# Interface mutations in a minibinder against an Idiomarinaceae DUF3630 protein

The binder covers a surface of β-strands and adjoining loops on a DUF3630 domain-containing protein from Idiomarinaceae, where acidic side chains lie among nonpolar and aromatic ones. All structures and outcomes described here are computed, and none has been checked by experiment.

Target sequence: MADTTIVLNHLPNDEAELDDWASEIVNAIGASVRETEVAADQYCWRLSINHQHWLLNYSAICESAWLQPLESSPAEVVEKLRCKGYLG

Starting binder sequence: SGERLRREGYRILERLVEAAGDRELARRFARAAMEILDLAIRRESRFGKEMLMSSLRPFGVLDPATKGAADEFVRLLERA

Structure prediction before any mutation:
């Protein structure tokens, strides 16, 4: 069971920049987007990284963003995010 | 069933809002959570369920008073 949540320190300025913001993170960690969903100002992208699935989330309500592994092995993703300055 | 899951989810979210340090934010979150739950049920969507669980855990960190209810909702979804 994967339960590690990675809180991101860079947020989109508004919903108009959301796709660009998400693309930057996706590219930074070498992911591909498999599914997207928007409901009630919550935005979710299901990502594939090295055959493992992750969720990238943005909540306009909570003014926060996070990555959640659906499986184990977060270390490579954490290092890529750290190198790009997304972790505090 | 979907109706039972909606009813149980709603009751947990009422307790979440009741416990919250910022009740206005918690009410907005609770409404969003019920919309995502409805989407997950209508579409029989594993992704919708995972999206909702992924949102609940960080909310319990953001507002620690809600953590008990948020975790309870996550456990409800894991059983569904």
């Amino acid at each position: 069971m994967a339960d590690t949540t990675i809180v991101l320190n860079h947020l989109p300025n508004d919903e108009a920049e959301l796709d660009d913001w998400a693309s930057e993170i996706v590219n930074a960690i070498g992911a591909s987007v498999r599914e997207t969903e928007v409901a009630a100002d919550q935005y979710c992208w299901r990502l594939s990284i090295n055959h493992q699935h992750w969720l990238l989330n943005y909540s306009a309500i909570c003014e926060s963003a996070w990555l959640q592994p659906l499986e184990s092995s977060p270390a490579e993703v954490v290092e890529k995010l750290r190198c790009k300055g997304y972790l505090g | 069933s979907g109706e039972r899951l909606r009813r149980e989810g709603y009751r947990i979210l009422e307790r979440l809002v009741e416990a919250a340090g910022d009740r206005e934010l918690a009410r907005r979150f609770a409404r969003a959570a019920m919309e995502i739950l409805d989407l997950a049920i209508r579409r029989e969507s594993r992704f919708g369920k995972e999206m909702l669980m992924s949102s609940l855990r960080p909310f319990g960190v953001l507002d620690p008073a809600t953590k008990g209810a948020a975790d309870e909702f996550v456990r409800l979804l894991e059983r569904a």

The 80-residue binder meets the target through its second and third helices. Each variant is made from, and compared with, the best design so far.

## 1. Lysine in place of Ser55

With lysine in place of Ser55, the binder is predicted to fall far short of the starting design. This helix 3 serine only grazes target Gln42 and Trp66. The variant has no reliable bound structure, so contacts cannot explain the loss.

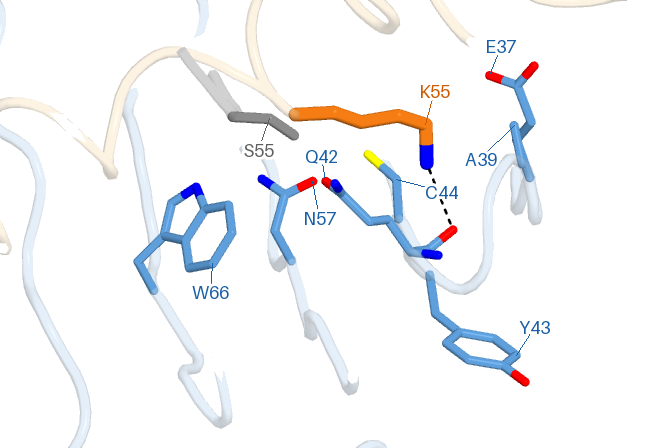
Lysine in place of Ser55 near target Gln42 and Trp66, with the old side chain gray, the new one orange and target residues blue. Throughout, dashed lines are the polar contacts of just the one model drawn; the text follows the consensus of the predictions, so the two can differ.

## 2. Alanine in place of Leu25, leucine in place of Arg28

If alanine replaces Leu25 and leucine replaces Arg28, binding is predicted to go down. Both original helix 2 residues rest against target Ile61. Shorter side chains may cover it less well, but the variant's placement is uncertain.

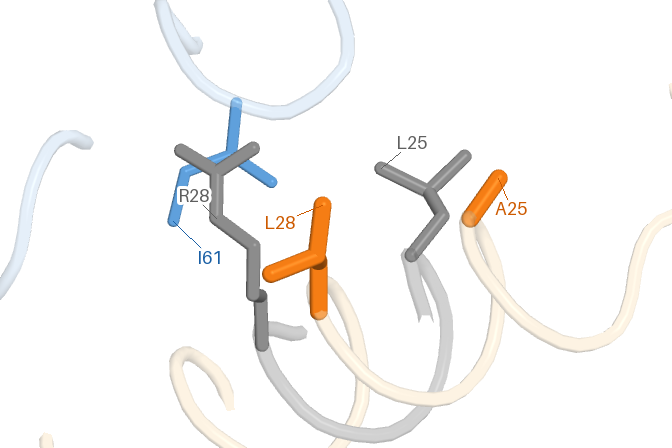
Alanine in place of Leu25 and leucine in place of Arg28, with target Ile61.

## 3. Leucine in place of Arg28, phenylalanine in place of Glu35

Modeling suggests that, with leucine in place of Arg28 and phenylalanine in place of Glu35, the binder loses much of its affinity. The original residues touch target Ile61 and Ala40, respectively. Both replacements remove a charge from helix 2, but no dependable complex emerges and neither can be singled out.

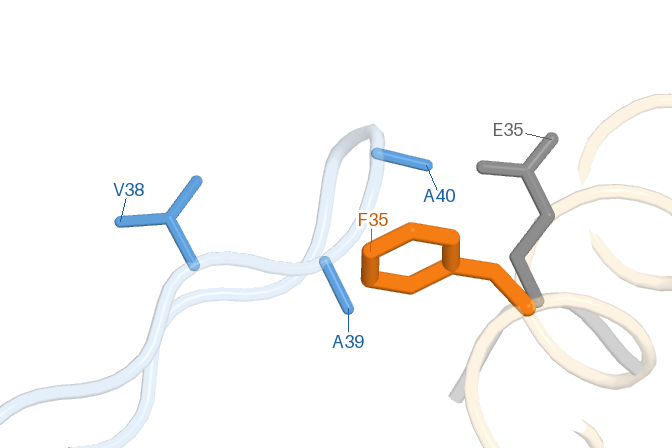
Phenylalanine in place of Glu35, with target Val38, Ala39 and Ala40.

## 4. Valine in place of Met51

With valine in place of Met51, the binder is expected to underperform the starting design. The methionine reaches from helix 3 to target Glu37, Gln42 and Cys44. Short, branched valine probably cannot span them, although its position is not modeled with confidence.

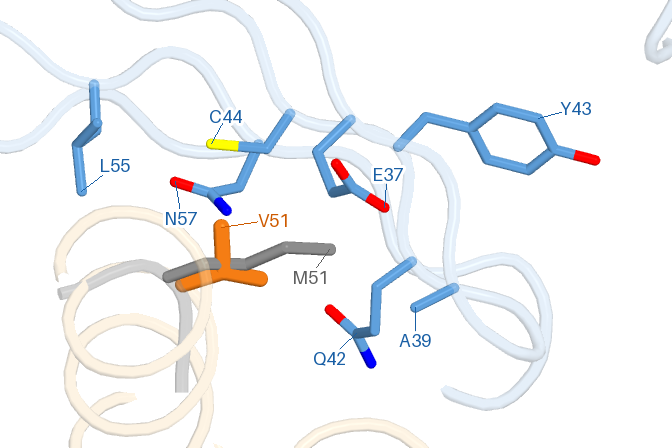
Valine in place of Met51, with target residues including Glu37, Gln42 and Cys44.

## 5. Isoleucine in place of Leu25, leucine in place of Ala32

If isoleucine replaces Leu25 and leucine replaces Ala32, predicted binding drops sharply. Leu25 lies against target Ile61, while Ala32 brushes target Ala40, Gln42 and Ile61. The variant does not dock convincingly, leaving the cause unresolved.

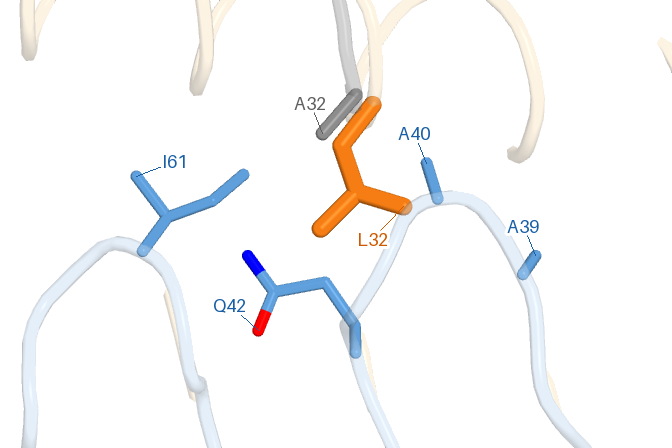
Leucine in place of Ala32, overlaid on the earlier design's pose, with target Ala39, Ala40, Gln42 and Ile61.

## 6. Serine in place of Phe47

Modeling suggests that the binder loses affinity with serine in place of Phe47. This helix 3 ring lies across target Glu35, Thr36, Glu37, Cys44, Arg46 and Leu55. No trustworthy structure results, but a small polar residue would presumably leave much of that patch uncovered.

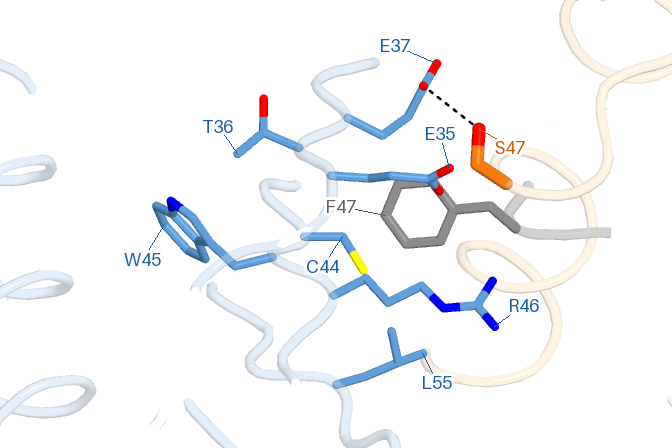
Serine in place of Phe47, with target residues including Glu37, Cys44, Arg46 and Leu55.

## 7. Valine in place of Leu62

With valine in place of Leu62, the binder appears in the models to match the starting design. Either helix 3 side chain touches target Cys62, suggesting that the smaller one suffices. Binder Met51 gains a backbone hydrogen bond to target Gln42, without evident benefit. The starting design remains the best so far.

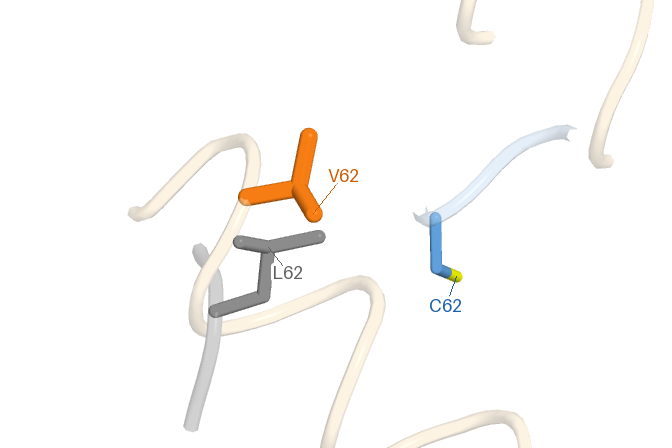
Valine in place of Leu62, with target Cys62.

## 8. Leucine in place of Gly48

If leucine replaces Gly48, binding is predicted to rise greatly. The glycine makes no lasting target contact, whereas leucine packs against target Glu37. Binder Leu39 loses its contact with that glutamate, and binder Ile36 gains one with target Ala40. Leucine probably fills empty space and, as a better helix former, may also steady helix 3. The mutation is carried forward.

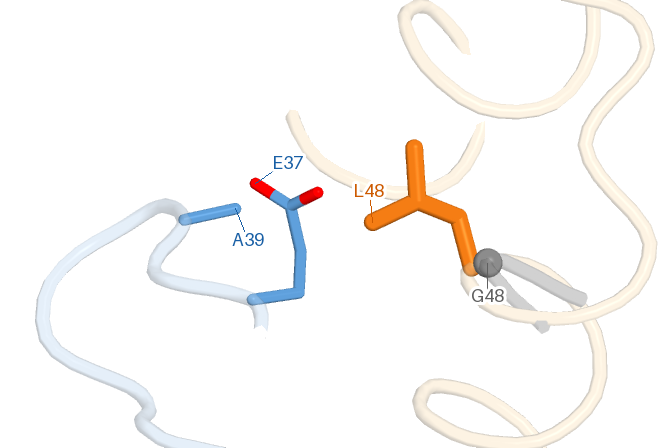
Leucine in place of Gly48, with target Glu37 and Ala39.

## 9. Lysine in place of Ser55, with Leu48 present

Modeling suggests that, with lysine in place of Ser55, the binder now gains substantial affinity. The serine rests on target Trp66; the lysine forms a salt bridge with target Asp41 and both packs against and hydrogen-bonds to target Gln42. Binder Phe29 and Met51 gain contacts with target Cys62 and Ala39, respectively, while binder Ile36 leaves Gln42.

Only Leu48 distinguishes this variant from the first, so it may settle the binder where lysine can reach the acidic loop. Lys55 is kept.

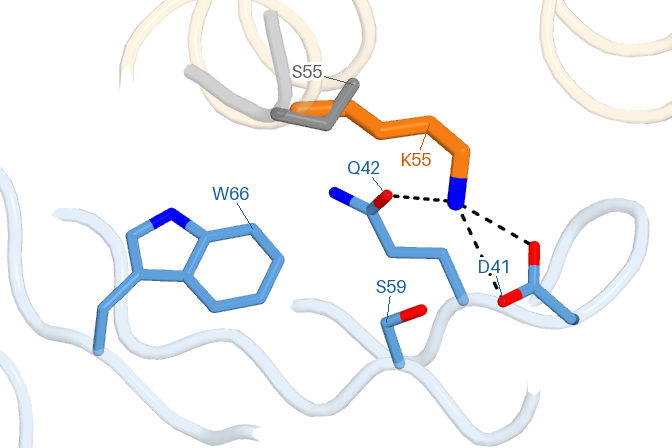
Lysine in place of Ser55, with target Asp41, Gln42, Ser59 and Trp66.

## 10. Aspartate in place of Glu50, leucine in place of Pro58

With aspartate in place of Glu50 and leucine in place of Pro58, the binder is predicted to outbind the best design so far. Either acid touches target Leu70. The proline contacts target Thr5 and Trp66, whereas leucine covers target Cys62, Ser64 and Trp66. Binder Lys55 shifts its hydrogen bond from target Gln42 to Ser59, and binder Phe59 leaves Cys62.

Better nonpolar packing and removal of a proline from helix 3 are plausible causes, but neither mutation is tested alone. Both are carried forward.

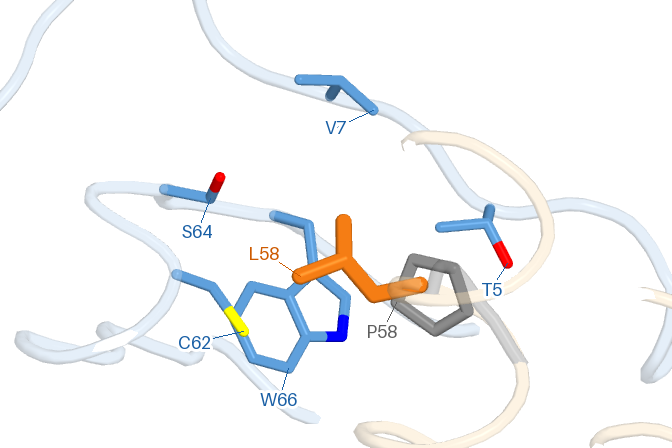
Leucine in place of Pro58, with target Thr5, Val7, Cys62, Ser64 and Trp66.

## 11. Lysine in place of Ala32, glutamate in place of Ile36

If lysine replaces Ala32 and glutamate replaces Ile36, binding is expected to stay flat. Lysine packs against target Ala40, Asp41 and Ile61, which alanine only skims. Glutamate keeps the isoleucine's contacts with target Ala39, Ala40 and Gln42 but brings a negative charge near Asp41. These effects may cancel, and the pair is not kept.

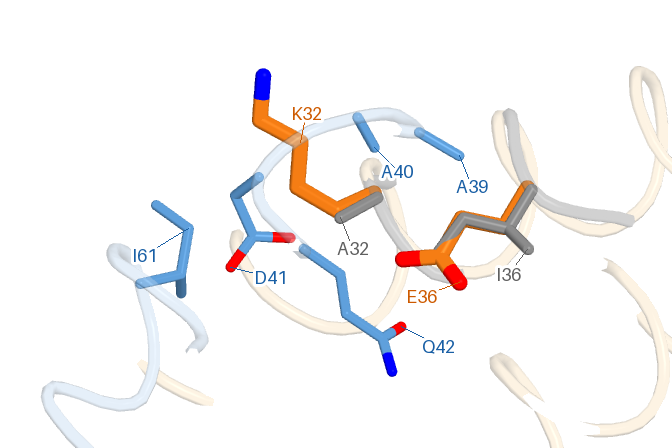
Lysine in place of Ala32 and glutamate in place of Ile36, with target Ala39, Ala40, Asp41, Gln42 and Ile61.

## 12. Tyrosine in place of Leu48

Modeling suggests that the binder retains its affinity with tyrosine in place of Leu48. Tyrosine preserves the packing on target Glu37, adds a hydrogen bond to it and reaches target Ala39. However, binder Arg43 loses its salt bridge to Glu37, possibly offsetting the gain. Leu48 stays.

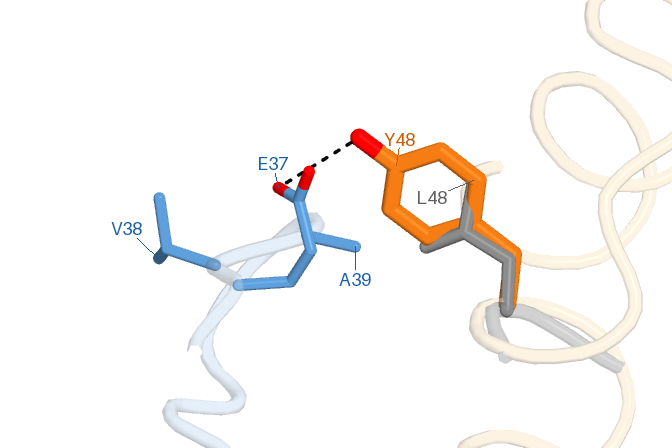
Tyrosine in place of Leu48, with target Glu37, Val38 and Ala39.

## 13. Lysine in place of Leu25

With lysine in place of Leu25, the binder is predicted to equal the best design so far. Packing on target Ile61 gives way to a salt bridge with target Glu63, and binder Leu62 loses touch with target Cys62. The exchange seems even, and Leu25 is retained.

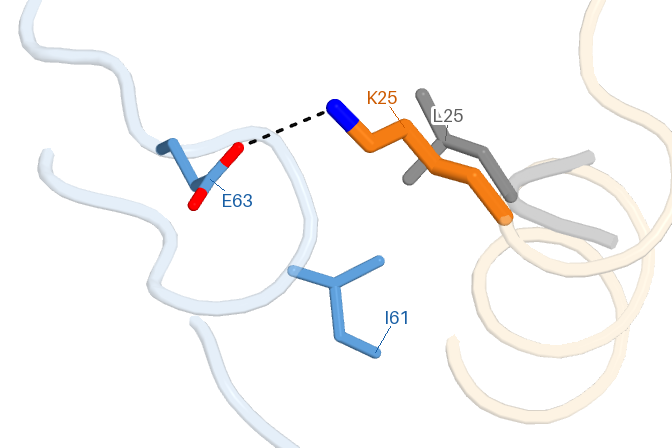
Lysine in place of Leu25, with target Ile61 and Glu63.

## 14. Alanine in place of Leu39

If alanine replaces Leu39, predicted binding holds level. This helix 2 leucine now only grazes target Ala39, so losing that contact probably costs little. The mutation is not adopted.

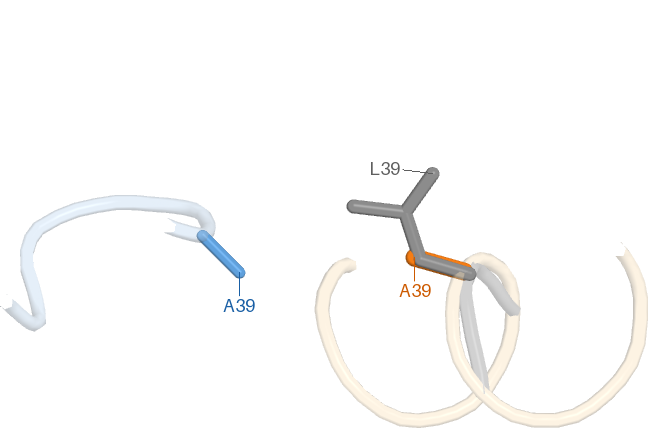
Alanine in place of Leu39, with target Ala39.

## 15. Lysine in place of Arg28, glycine in place of Ser54

Modeling suggests that affinity is preserved with lysine in place of Arg28 and glycine in place of Ser54. Lysine rests on target Ile61 as arginine does. Glycine gives up the serine's hydrogen bonds to target Asn57 and Trp66 and has only faint contact with target Trp66 and Gln68. New hydrogen bonds, a backbone one between binder Asp50 and target Gln68 and another between binder Lys55 and target Gln42, may compensate. Neither mutation is kept.

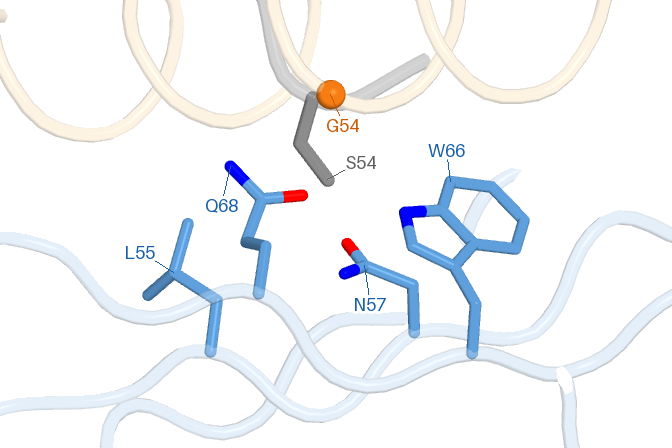
Glycine in place of Ser54, with target Leu55, Asn57, Trp66 and Gln68.

## 16. Glutamine in place of Leu39

With glutamine in place of Leu39, the binder is expected to match the best design so far. Like leucine, glutamine scarcely reaches target Ala39, consistent with a peripheral position. Binder Ile36 loses contact with target Gln42 at no apparent cost. Leu39 remains.

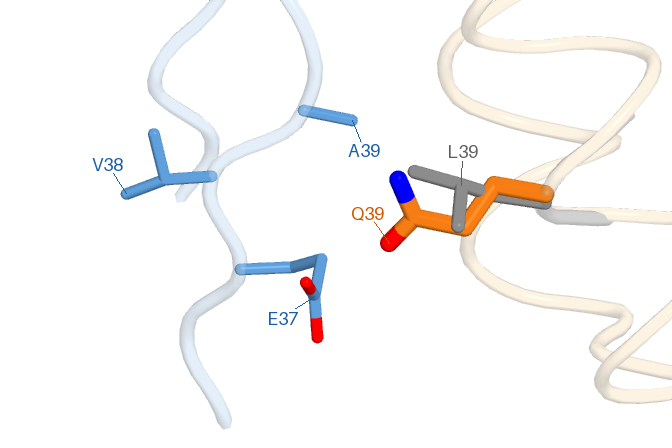
Glutamine in place of Leu39, with target Glu37, Val38 and Ala39.

## 17. Glutamate in place of Ser54, arginine in place of Leu62

If glutamate replaces Ser54 and arginine replaces Leu62, binding is predicted to fall steeply. Glutamate hydrogen-bonds to target Thr5 instead of Asn57 and Trp66. Arginine trades packing on target Cys62 for a hydrogen bond to its backbone and a salt bridge with target Glu63. Meanwhile, binder Phe47 loses contact with target Glu35 and Thr36.

Because the Gly54 variant tolerates losing the serine's bonds, added bulk or charge that shifts helix 3 seems a likelier cause, though either mutation could be responsible. Both are discarded.

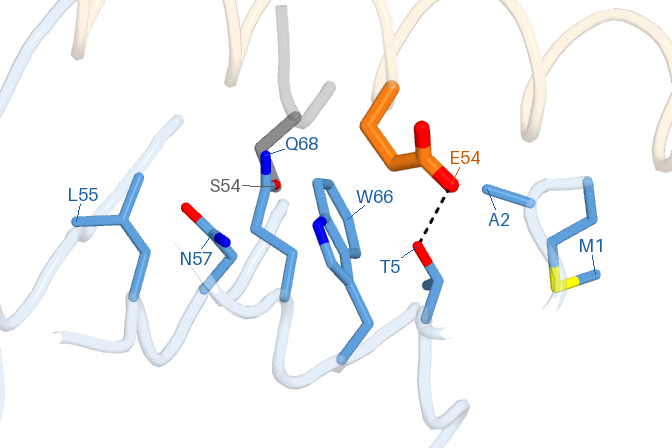
Glutamate in place of Ser54, with target residues including Thr5, Asn57, Trp66 and Gln68.

## Final design and target preferences

Variant 10 is the best overall, carrying Leu48, Asp50, Lys55 and Leu58. Its interface is modeled with confidence, and it is predicted to bind far better than the starting design.

Final binder sequence: SGERLRREGYRILERLVEAAGDRELARRFARAAMEILDLAIRRESRFLKDMLMSKLRLFGVLDPATKGAADEFVRLLERA

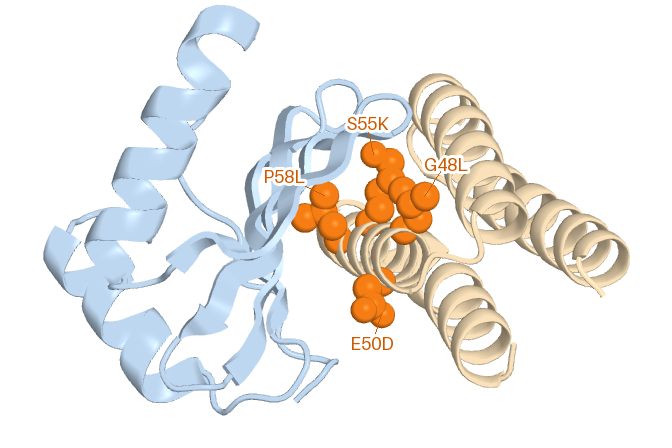
The final complex, with the target pale blue, the binder pale orange and side chains that differ from the start as orange spheres.

The predictions favor an interface carried by binder helix 3. Large nonpolar residues suit positions 47 and 51, over the strands around target Cys44, and leucine or tyrosine suits position 48, against target Glu37. With Leu48 present, lysine at 55 is favored beside target Asp41. Leucine at 58, tested only with Asp50, covers target Cys62 and Trp66. A small residue at 54 and a modest nonpolar one at 62 are compatible with this arrangement.

Helix 2 supplies flanking contacts with target Glu37, Ala40 and Ile61. In the improved binder, position 39 is permissive and position 25 accepts leucine or lysine. The models argue against serine at 47, valine at 51, glycine at 48, and glutamate at 54 combined with arginine at 62. All the paired helix 2 mutations tried on the starting design are also disfavored, and an added salt bridge or hydrogen bond does not by itself ensure better predicted binding.